# Mutations in a minibinder against a putative Se/S carrier protein-like domain

The starting design was a 94-residue minibinder that lay against its target with one strand, one helix and the loop between them. The target was a putative Se/S carrier protein-like domain-containing protein from Eubacteriales. All structures and binding effects here were predicted by a model, and experiments might show otherwise.

Target sequence: MIYLSFYTTTHSMQGEAEAKKRGVNAALCPTPRRIGGSCSLSLRFDGPDAESAGRAFFDSMTVPCTLYRMEGEEPERLAHRDA

Starting design: NHREYIVEVKEVGATIKIEVDRDEVVRINYEKDGIVIRIVAELEGDVWHIKSSALNKKTGKTYEVALDAEDRSVEEVRQMLTDIFIGNYQIITQ

The predicted pose of the binder on its target:
Amino acid sequence: MIYLSFYTTTHSMQGEAEAKKRGVNAALCPTPRRIGGSCSLSLRFDGPDAESAGRAFFDSMTVPCTLYRMEGEEPERLAHRDA
Amino acid sequence: NHREYIVEVKEVGATIKIEVDRDEVVRINYEKDGIVIRIVAELEGDVWHIKSSALNKKTGKTYEVALDAEDRSVEEVRQMLTDIFIGNYQIITQ
């Protein structure tokens, strides 16, 4: 499972709207409990291309966000952007 | 069992009321200064079905959210609805 987390719910919601415009297979979802330090909602990328889509989406963002891979309950930080 | 929480949401300068029924339904209904936001979370089994709608009457701008949340407490859902309120408010007032 691939997640993109933001510091604010507004950014998460704007991210979902942008993903829909681009036709990216991503959806707004509750942030997994093992992912700390972010708002309660994140983007989940689905399907066989989820990781590549998530990385491309992360690269296009200009706001603080963190890309995670979740296998079971363990998060792995794939990329991170401060301000 | 019905409970109400009055919450000051400093991020947007609003005071909201969160209504909780039987720990199975959580609602926010807000209307002030042309801003209308309605959020409902309903528990079915272990899954909360969450929907929101927001309207700015002055601009006609709208925004909607729908998602499901598995294995969340009613306290966690109250916080999620507060966060969704903030996001809806900020998006429709930009």
């Amino acid at each position: 499972m691939i997640y993109l987390s933001f510091y604010t719910t507004t950014h998460s919601m704007q991210g979902e709207a942008e993903a829909k415009k681009r036709g990216v297979n991503a959806a707004l979802c509750p942030t997994p409990r093992r992912i700390g330090g972010s708002c309660s909602l994140s983007l989940r990328f689905d399907g066989p291309d989820a990781e590549s889509a998530g990385r491309a989406f992360f690269d296009s963002m200009t706001v603080p966000c963190t890309l995670y891979r979740m296998e079971g309950e363990e998060p792995e930080r794939l990329a991170h952007r401060d301000a | 069992n019905h409970r109400e929480y009055i919450v000051e949401v400093k991020e947007v300068g609003a005071t909201i009321k969160i209504e909780v029924d039987r720990d199975e339904v959580v609602r926010i209904n807000y209307e002030k200064d042309g801003i209308v936001i309605r959020i409902v979370a309903e528990l079915e089994g272990d899954v909360w079905h969450i929907k929101s709608s927001a309207l700015n009457k002055k601009t006609g701008k709208t925004y909607e959210v729908a998602l499901d949340a598995e294995d969340r407490s009613v306290e966690e859902v109250r916080q999620m609805l507060t966060d969704i309120f903030i996001g809806n408010y900020q998006i429709i007032t930009q």

On the binder's strand, Y63 and V65 rested on target M13, a helix residue, and L67 on target C29 and P30. Binder D71, R72 and E76 gathered around R33 in a target loop. The binder's helix ran on past target P30, S40 and L41 toward T9, T10, M13 and Q14. Each mutant was made from, and compared with, the best design so far, called the parent sequence.

1. R72P replaced a loop arginine that hydrogen-bonded to the backbone of target T31 and lay against target R33, despite their like charges. In this mutant, predicted recognition of the target was poorer. Proline only grazed R33, and the loss of the hydrogen bond and packing probably outweighed any relief from repulsion.

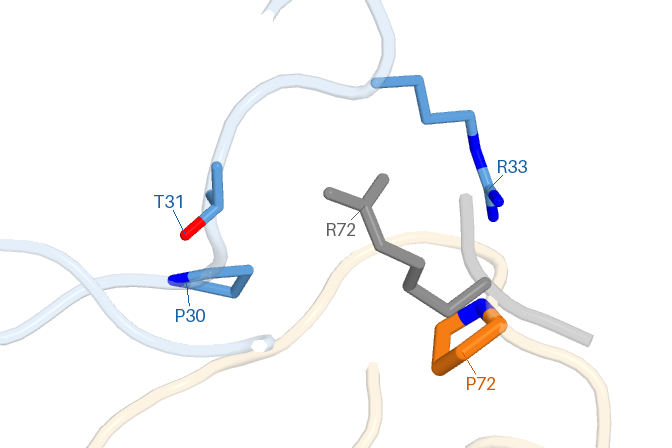
R72P beside target P30, T31 and R33, with the old side chain gray, the new one orange and target residues blue. Throughout, dashed lines are the polar contacts of just the one model drawn; a bond that most other predictions lack is treated as absent in the text.

2. E76Y changed the helix glutamate that formed a salt bridge with target R33. The takeaway was that predicted binding deteriorated. Tyrosine merely brushed target S40, and binder R72 lost its hydrogen bond to target T31. The negative charge may have helped hold the two arginines side by side.

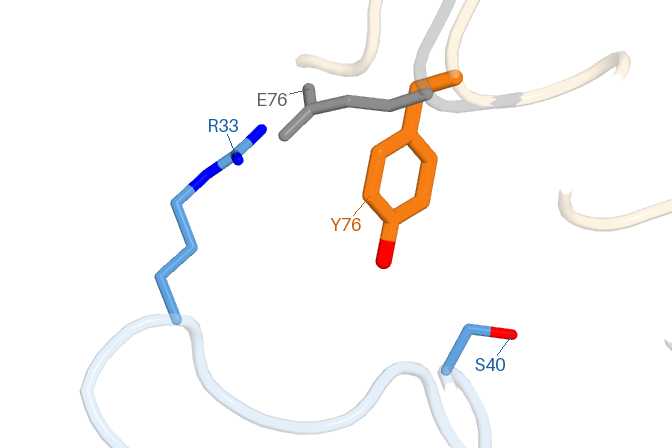
E76Y with target R33 and S40.

3. D83Y altered a helix aspartate that rested on target T9 and hydrogen-bonded to target S40. When it was modeled, the complex was greatly destabilized. No reliable pose emerged, so contacts could not explain the result, although the ring may have been too bulky for the site.

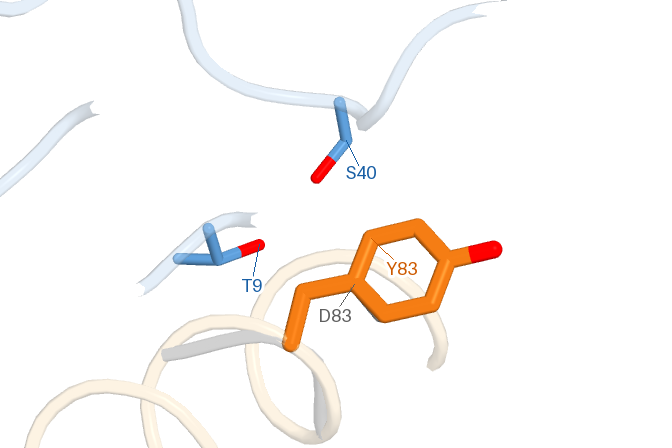
D83Y, laid onto the earlier design's pose, with target T9 and S40.

4. D68N removed the charge from a strand residue that scarcely reached target P30. The mutant was about equal to the parent sequence in predicted binding and was not kept. Asparagine stayed just as peripheral, suggesting that the charge mattered little.

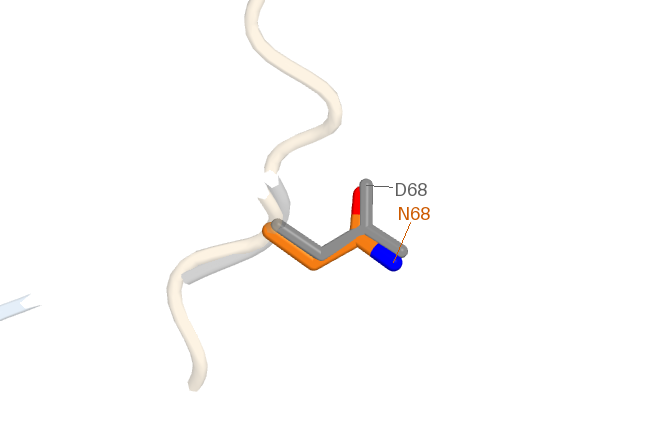
D68N, with no target residue near enough to be drawn.

5. D83R reversed the charge of the aspartate that met target T9 and S40. The computed verdict was that binding worsened sharply. The mutant could not be placed with confidence, leaving the cause open; a long, positive side chain perhaps fitted poorly there.

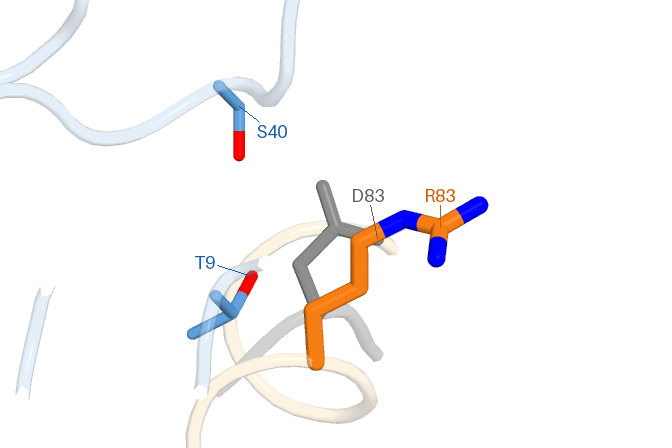
D83R with target T9 and S40.

6. I91K put lysine in place of a helix isoleucine that lay against target M13 and Q14. The modeled grip on the target loosened. Lysine found no lasting contact, probably because a flexible, charged side chain was a poor substitute for compact nonpolar packing.

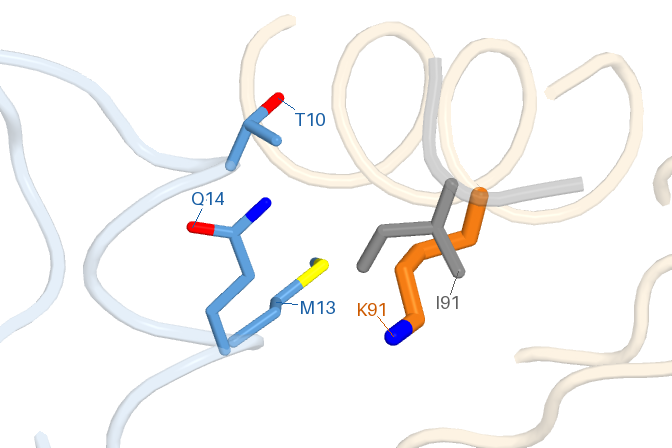
I91K with target T10, M13 and Q14.

7. R72K kept the positive charge of the arginine that bonded to target T31 and leaned on target R33. Predicted recognition of the target was poorer. Lysine remained near the like charge of R33 without either favorable contact. Together with R72P, this suggested that arginine's flat, hydrogen-bonding guanidinium group was the useful feature.

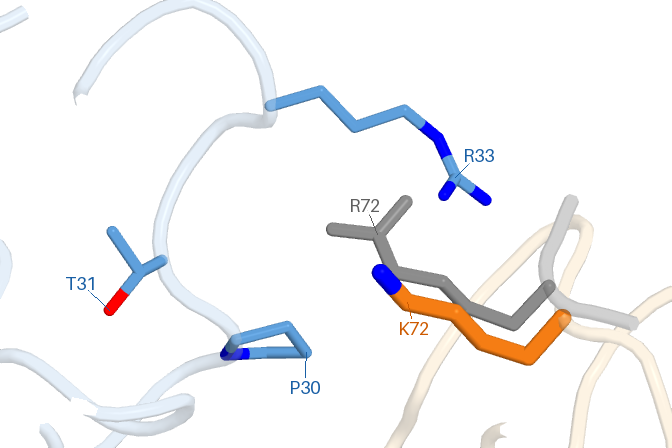
R72K with target P30, T31 and R33.

8. L67F enlarged the strand leucine that covered target C29 and P30. Here predicted binding held roughly steady, and the parent sequence kept its leucine. Phenylalanine met target L28, P30 and L41, while binder M80 traded P30 for L41. This nonpolar patch apparently accepted either arrangement.

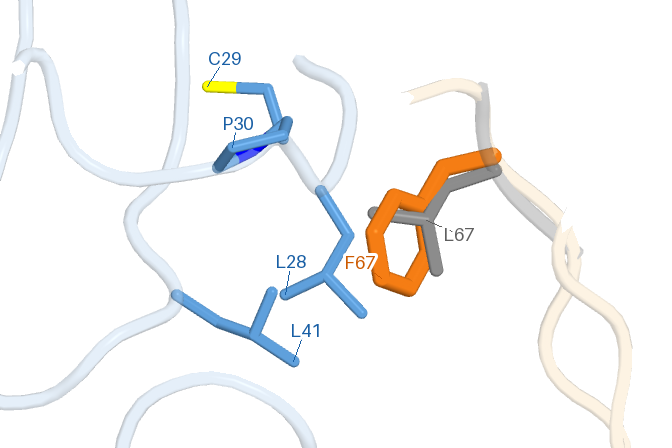
L67F with target L28, C29, P30 and L41.

9. G87Y added a ring at a helix glycine that had only glancing contact with target T10 and M13. In the model, the complex was strongly destabilized. Tyrosine reached target M13, E16 and L28 and hydrogen-bonded to E16, but the pose shifted, and binder Y63 and V65 left M13. The ring probably wedged the surfaces out of register, a cost that new hydrogen bonds to target K20 and S40 did not repay.

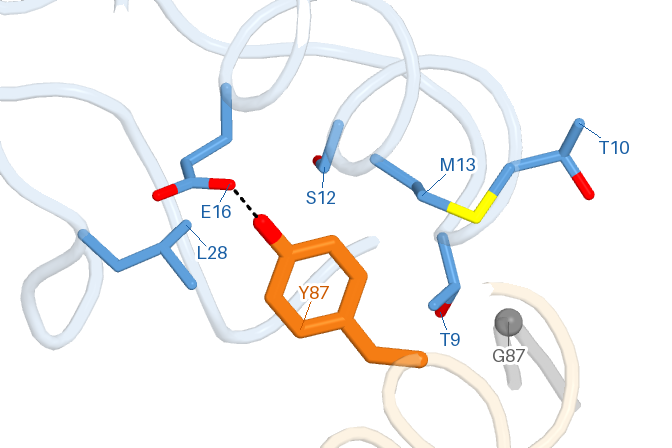
G87Y with target T9, T10, S12, M13, E16 and L28.

10. N88R replaced a helix asparagine that just brushed target M13. The mutant was predicted to be a far weaker binder than the parent sequence. Arginine did lie against M13, but binder V65 lost that residue and binder I91 lost target Q14. A long, charged group likely disturbed the nonpolar cluster around the methionine.

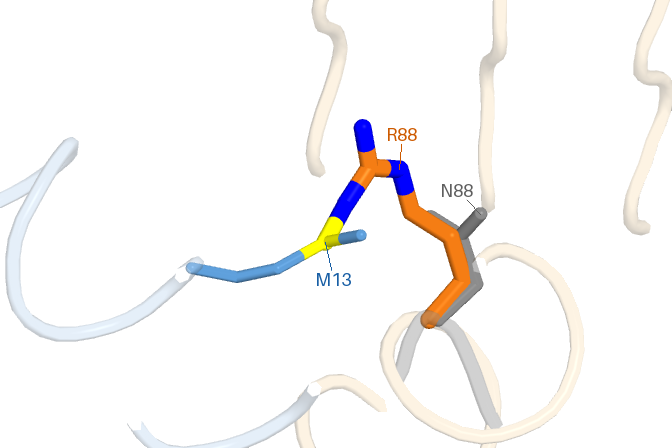
N88R with target M13.

11. N88L put leucine in place of the same asparagine at the fringe of target M13. The computed verdict was improved binding, and this mutant became the parent sequence. Leucine settled on M13, and binder Y63 gained contact with target A17. A medium-sized hydrocarbon side chain seemed to complete the cluster without crowding it.

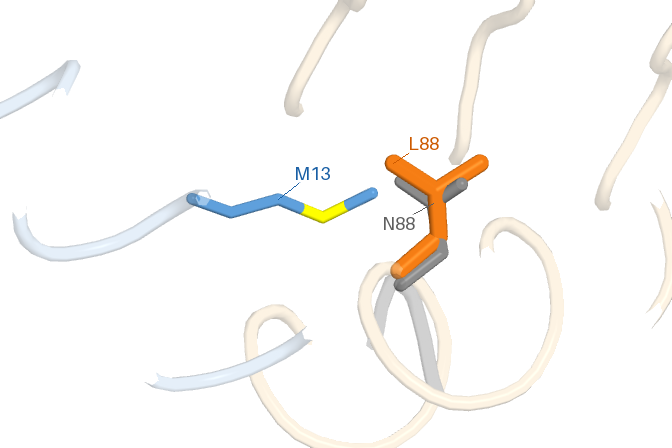
N88L with target M13.

12. I91L moved the branch point of the isoleucine that, in the new parent sequence, rested on target M13. The predicted grip neither tightened nor loosened appreciably, and isoleucine was retained. Leucine only skimmed target T10, M13 and Q14. New hydrogen bonds from binder Y63 to target E16 and A17, and packing of binder Q90 on T10, may have compensated.

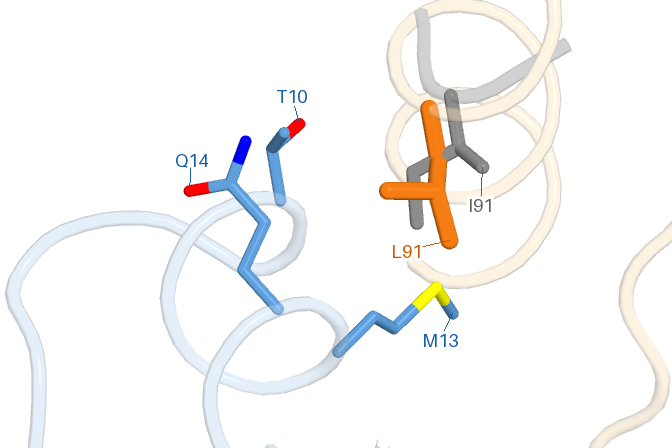
I91L with target T10, M13 and Q14.

13. V65Y enlarged a strand valine seated on target M13 and L28. In this mutant, predicted recognition was far poorer. Tyrosine kept L28 but met target E16 instead of M13, and binder Y63 came off target A17. The site probably had room only for a small side chain.

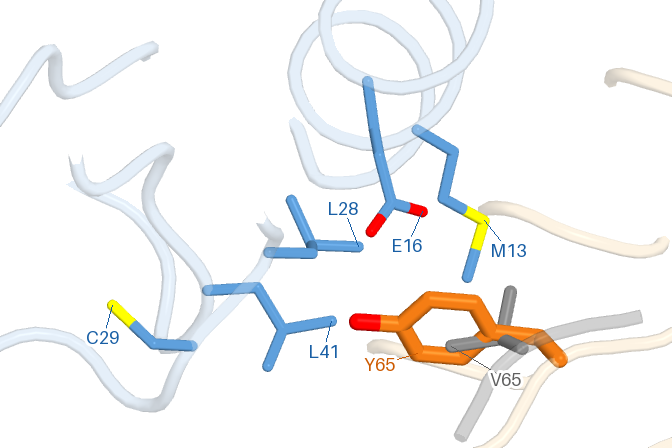
V65Y with target M13, E16, L28, C29 and L41.

14. I84L exchanged a helix isoleucine spanning target M13 and L41 for its isomer. The upshot was that computed binding deteriorated. Leucine held M13 but lost L41, suggesting that shape mattered here as well as hydrophobicity.

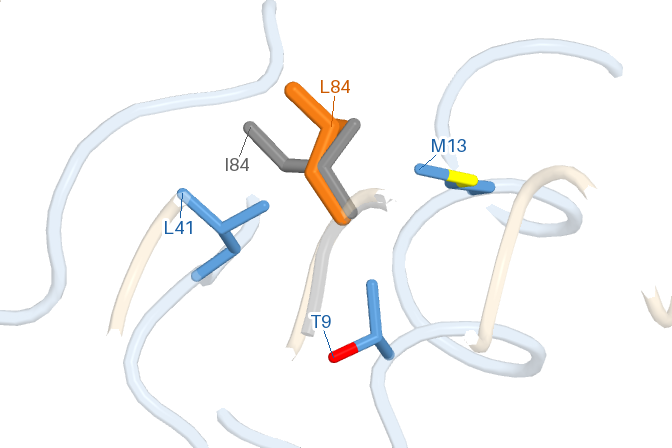
I84L with target T9, M13 and L41.

15. L88Y substituted tyrosine for the adopted leucine on target M13. When this mutation was modeled, the complex was destabilized. Tyrosine still touched M13, but binder V65 and I84 no longer did. The larger ring apparently made its contact at its neighbors' expense.

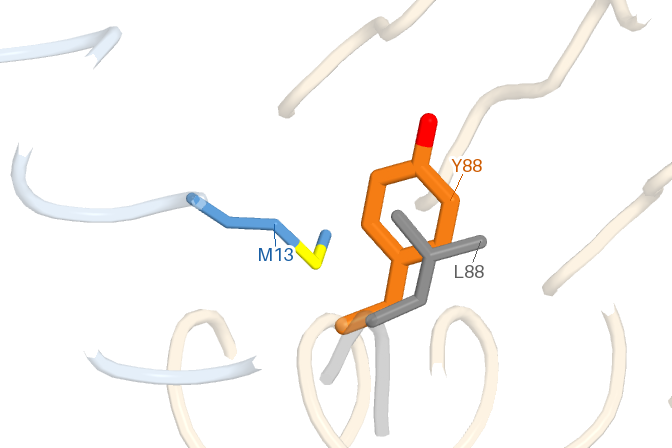
L88Y with target M13.

16. L67N placed an amide where leucine had lain on target C29 and P30. The mutant was expected to bind far more weakly than the parent sequence. Asparagine hardly reached target L28 and L41, and binder V65 lost target M13. Since phenylalanine had been tolerated, the likely requirement was a sizable nonpolar surface.

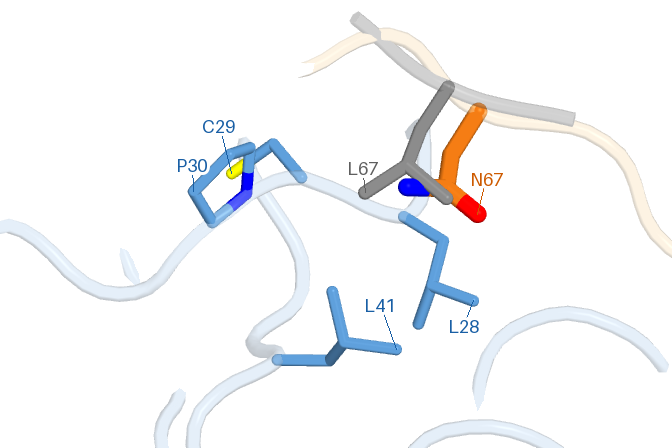
L67N with target L28, C29, P30 and L41.

17. D83L replaced the aspartate that, in this parent sequence, hydrogen-bonded to target S40. The verdict was that predicted binding improved, and D83L joined N88L in the parent sequence. Leucine packed against target T9, binder Y63 gained hydrogen bonds to target E16 and A17, and the backbone of binder E64 gained one to target K20. Meanwhile, binder V65 lost target M13, and binder R72 lost its hold on target T31 and R33. These mixed changes left the cause uncertain, but leucine may have avoided the cost of burying a charge while fitting better than tyrosine or arginine.

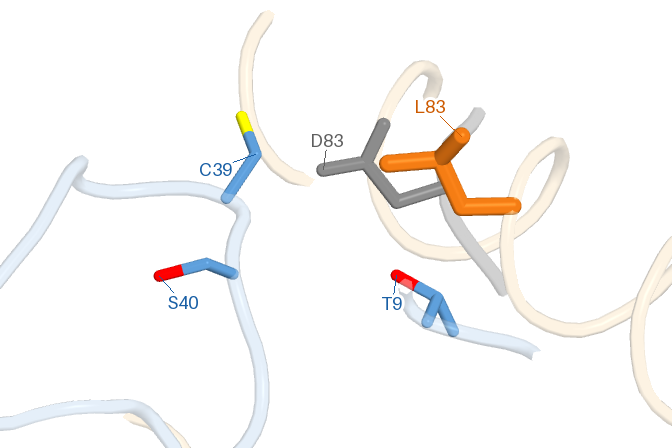
D83L with target T9, C39 and S40.

18. Y63F removed the hydroxyl from a strand tyrosine that rested on target A17 and hydrogen-bonded to target E16 and the backbones of M13 and A17. The predicted grip tightened, and the mutation was kept. Phenylalanine lay on M13 and A17, binder V65 regained M13, and binder R72 recovered target T31 and R33. Binder E64, I84 and Q90 each gave up a contact. The hydroxyl's bonds may not have repaid its removal from water, whereas a plain ring suited the methionine and alanine.

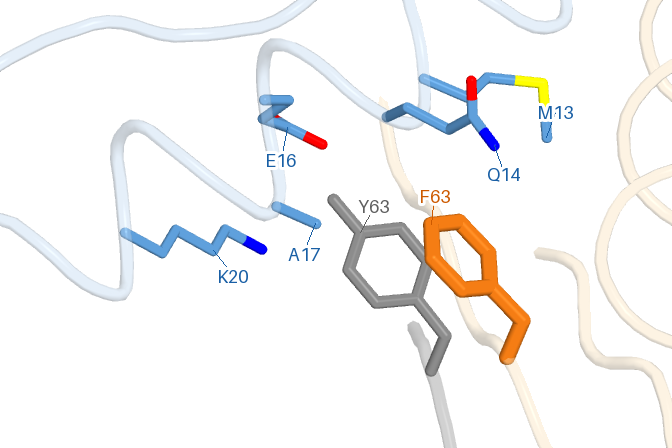
Y63F with target M13, Q14, E16, A17 and K20.

The best design carried Y63F, D83L and N88L. It was predicted to bind far better than the starting design, and its interface was modeled with confidence.

Final design: NHREYIVEVKEVGATIKIEVDRDEVVRINYEKDGIVIRIVAELEGDVWHIKSSALNKKTGKTFEVALDAEDRSVEEVRQMLTLIFIGLYQIITQ

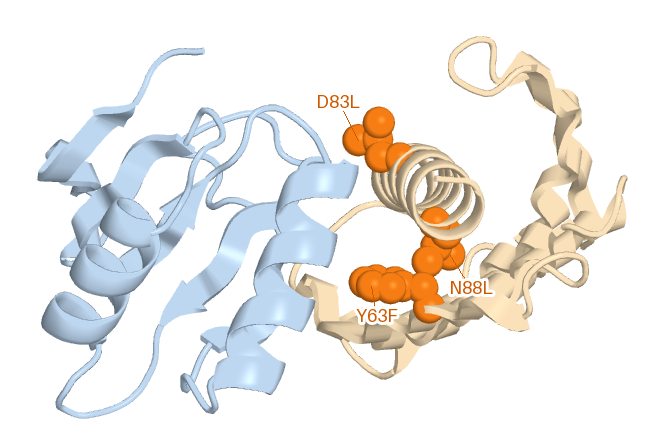
The whole final complex, with the target pale blue, the binder pale orange and the side chains changed by Y63F, D83L and N88L as orange spheres.

The predictions favored a closely fitted nonpolar collar around target M13: a plain aromatic ring at binder position 63, a small valine at 65, leucine at 88, and isoleucine or leucine at 91. Beside it, the target surface from L28 to P30, together with L41, suited leucine or phenylalanine at binder position 67 and isoleucine at 84. Leucine was the best residue tried at 83, where it finally lay on target T9 and C39. Around target R33, the preference was for specific polar partners, with binder E76 supplying a salt bridge and binder R72 bonding to the loop's backbone.

The predictions disfavored tyrosine at binder positions 65, 83, 87 and 88, positive charge at 83, 88 and 91, a small polar residue at 67, and the tested replacements of R72 and E76. Overall, they favored side chains that added nonpolar contact while leaving room for their neighbors.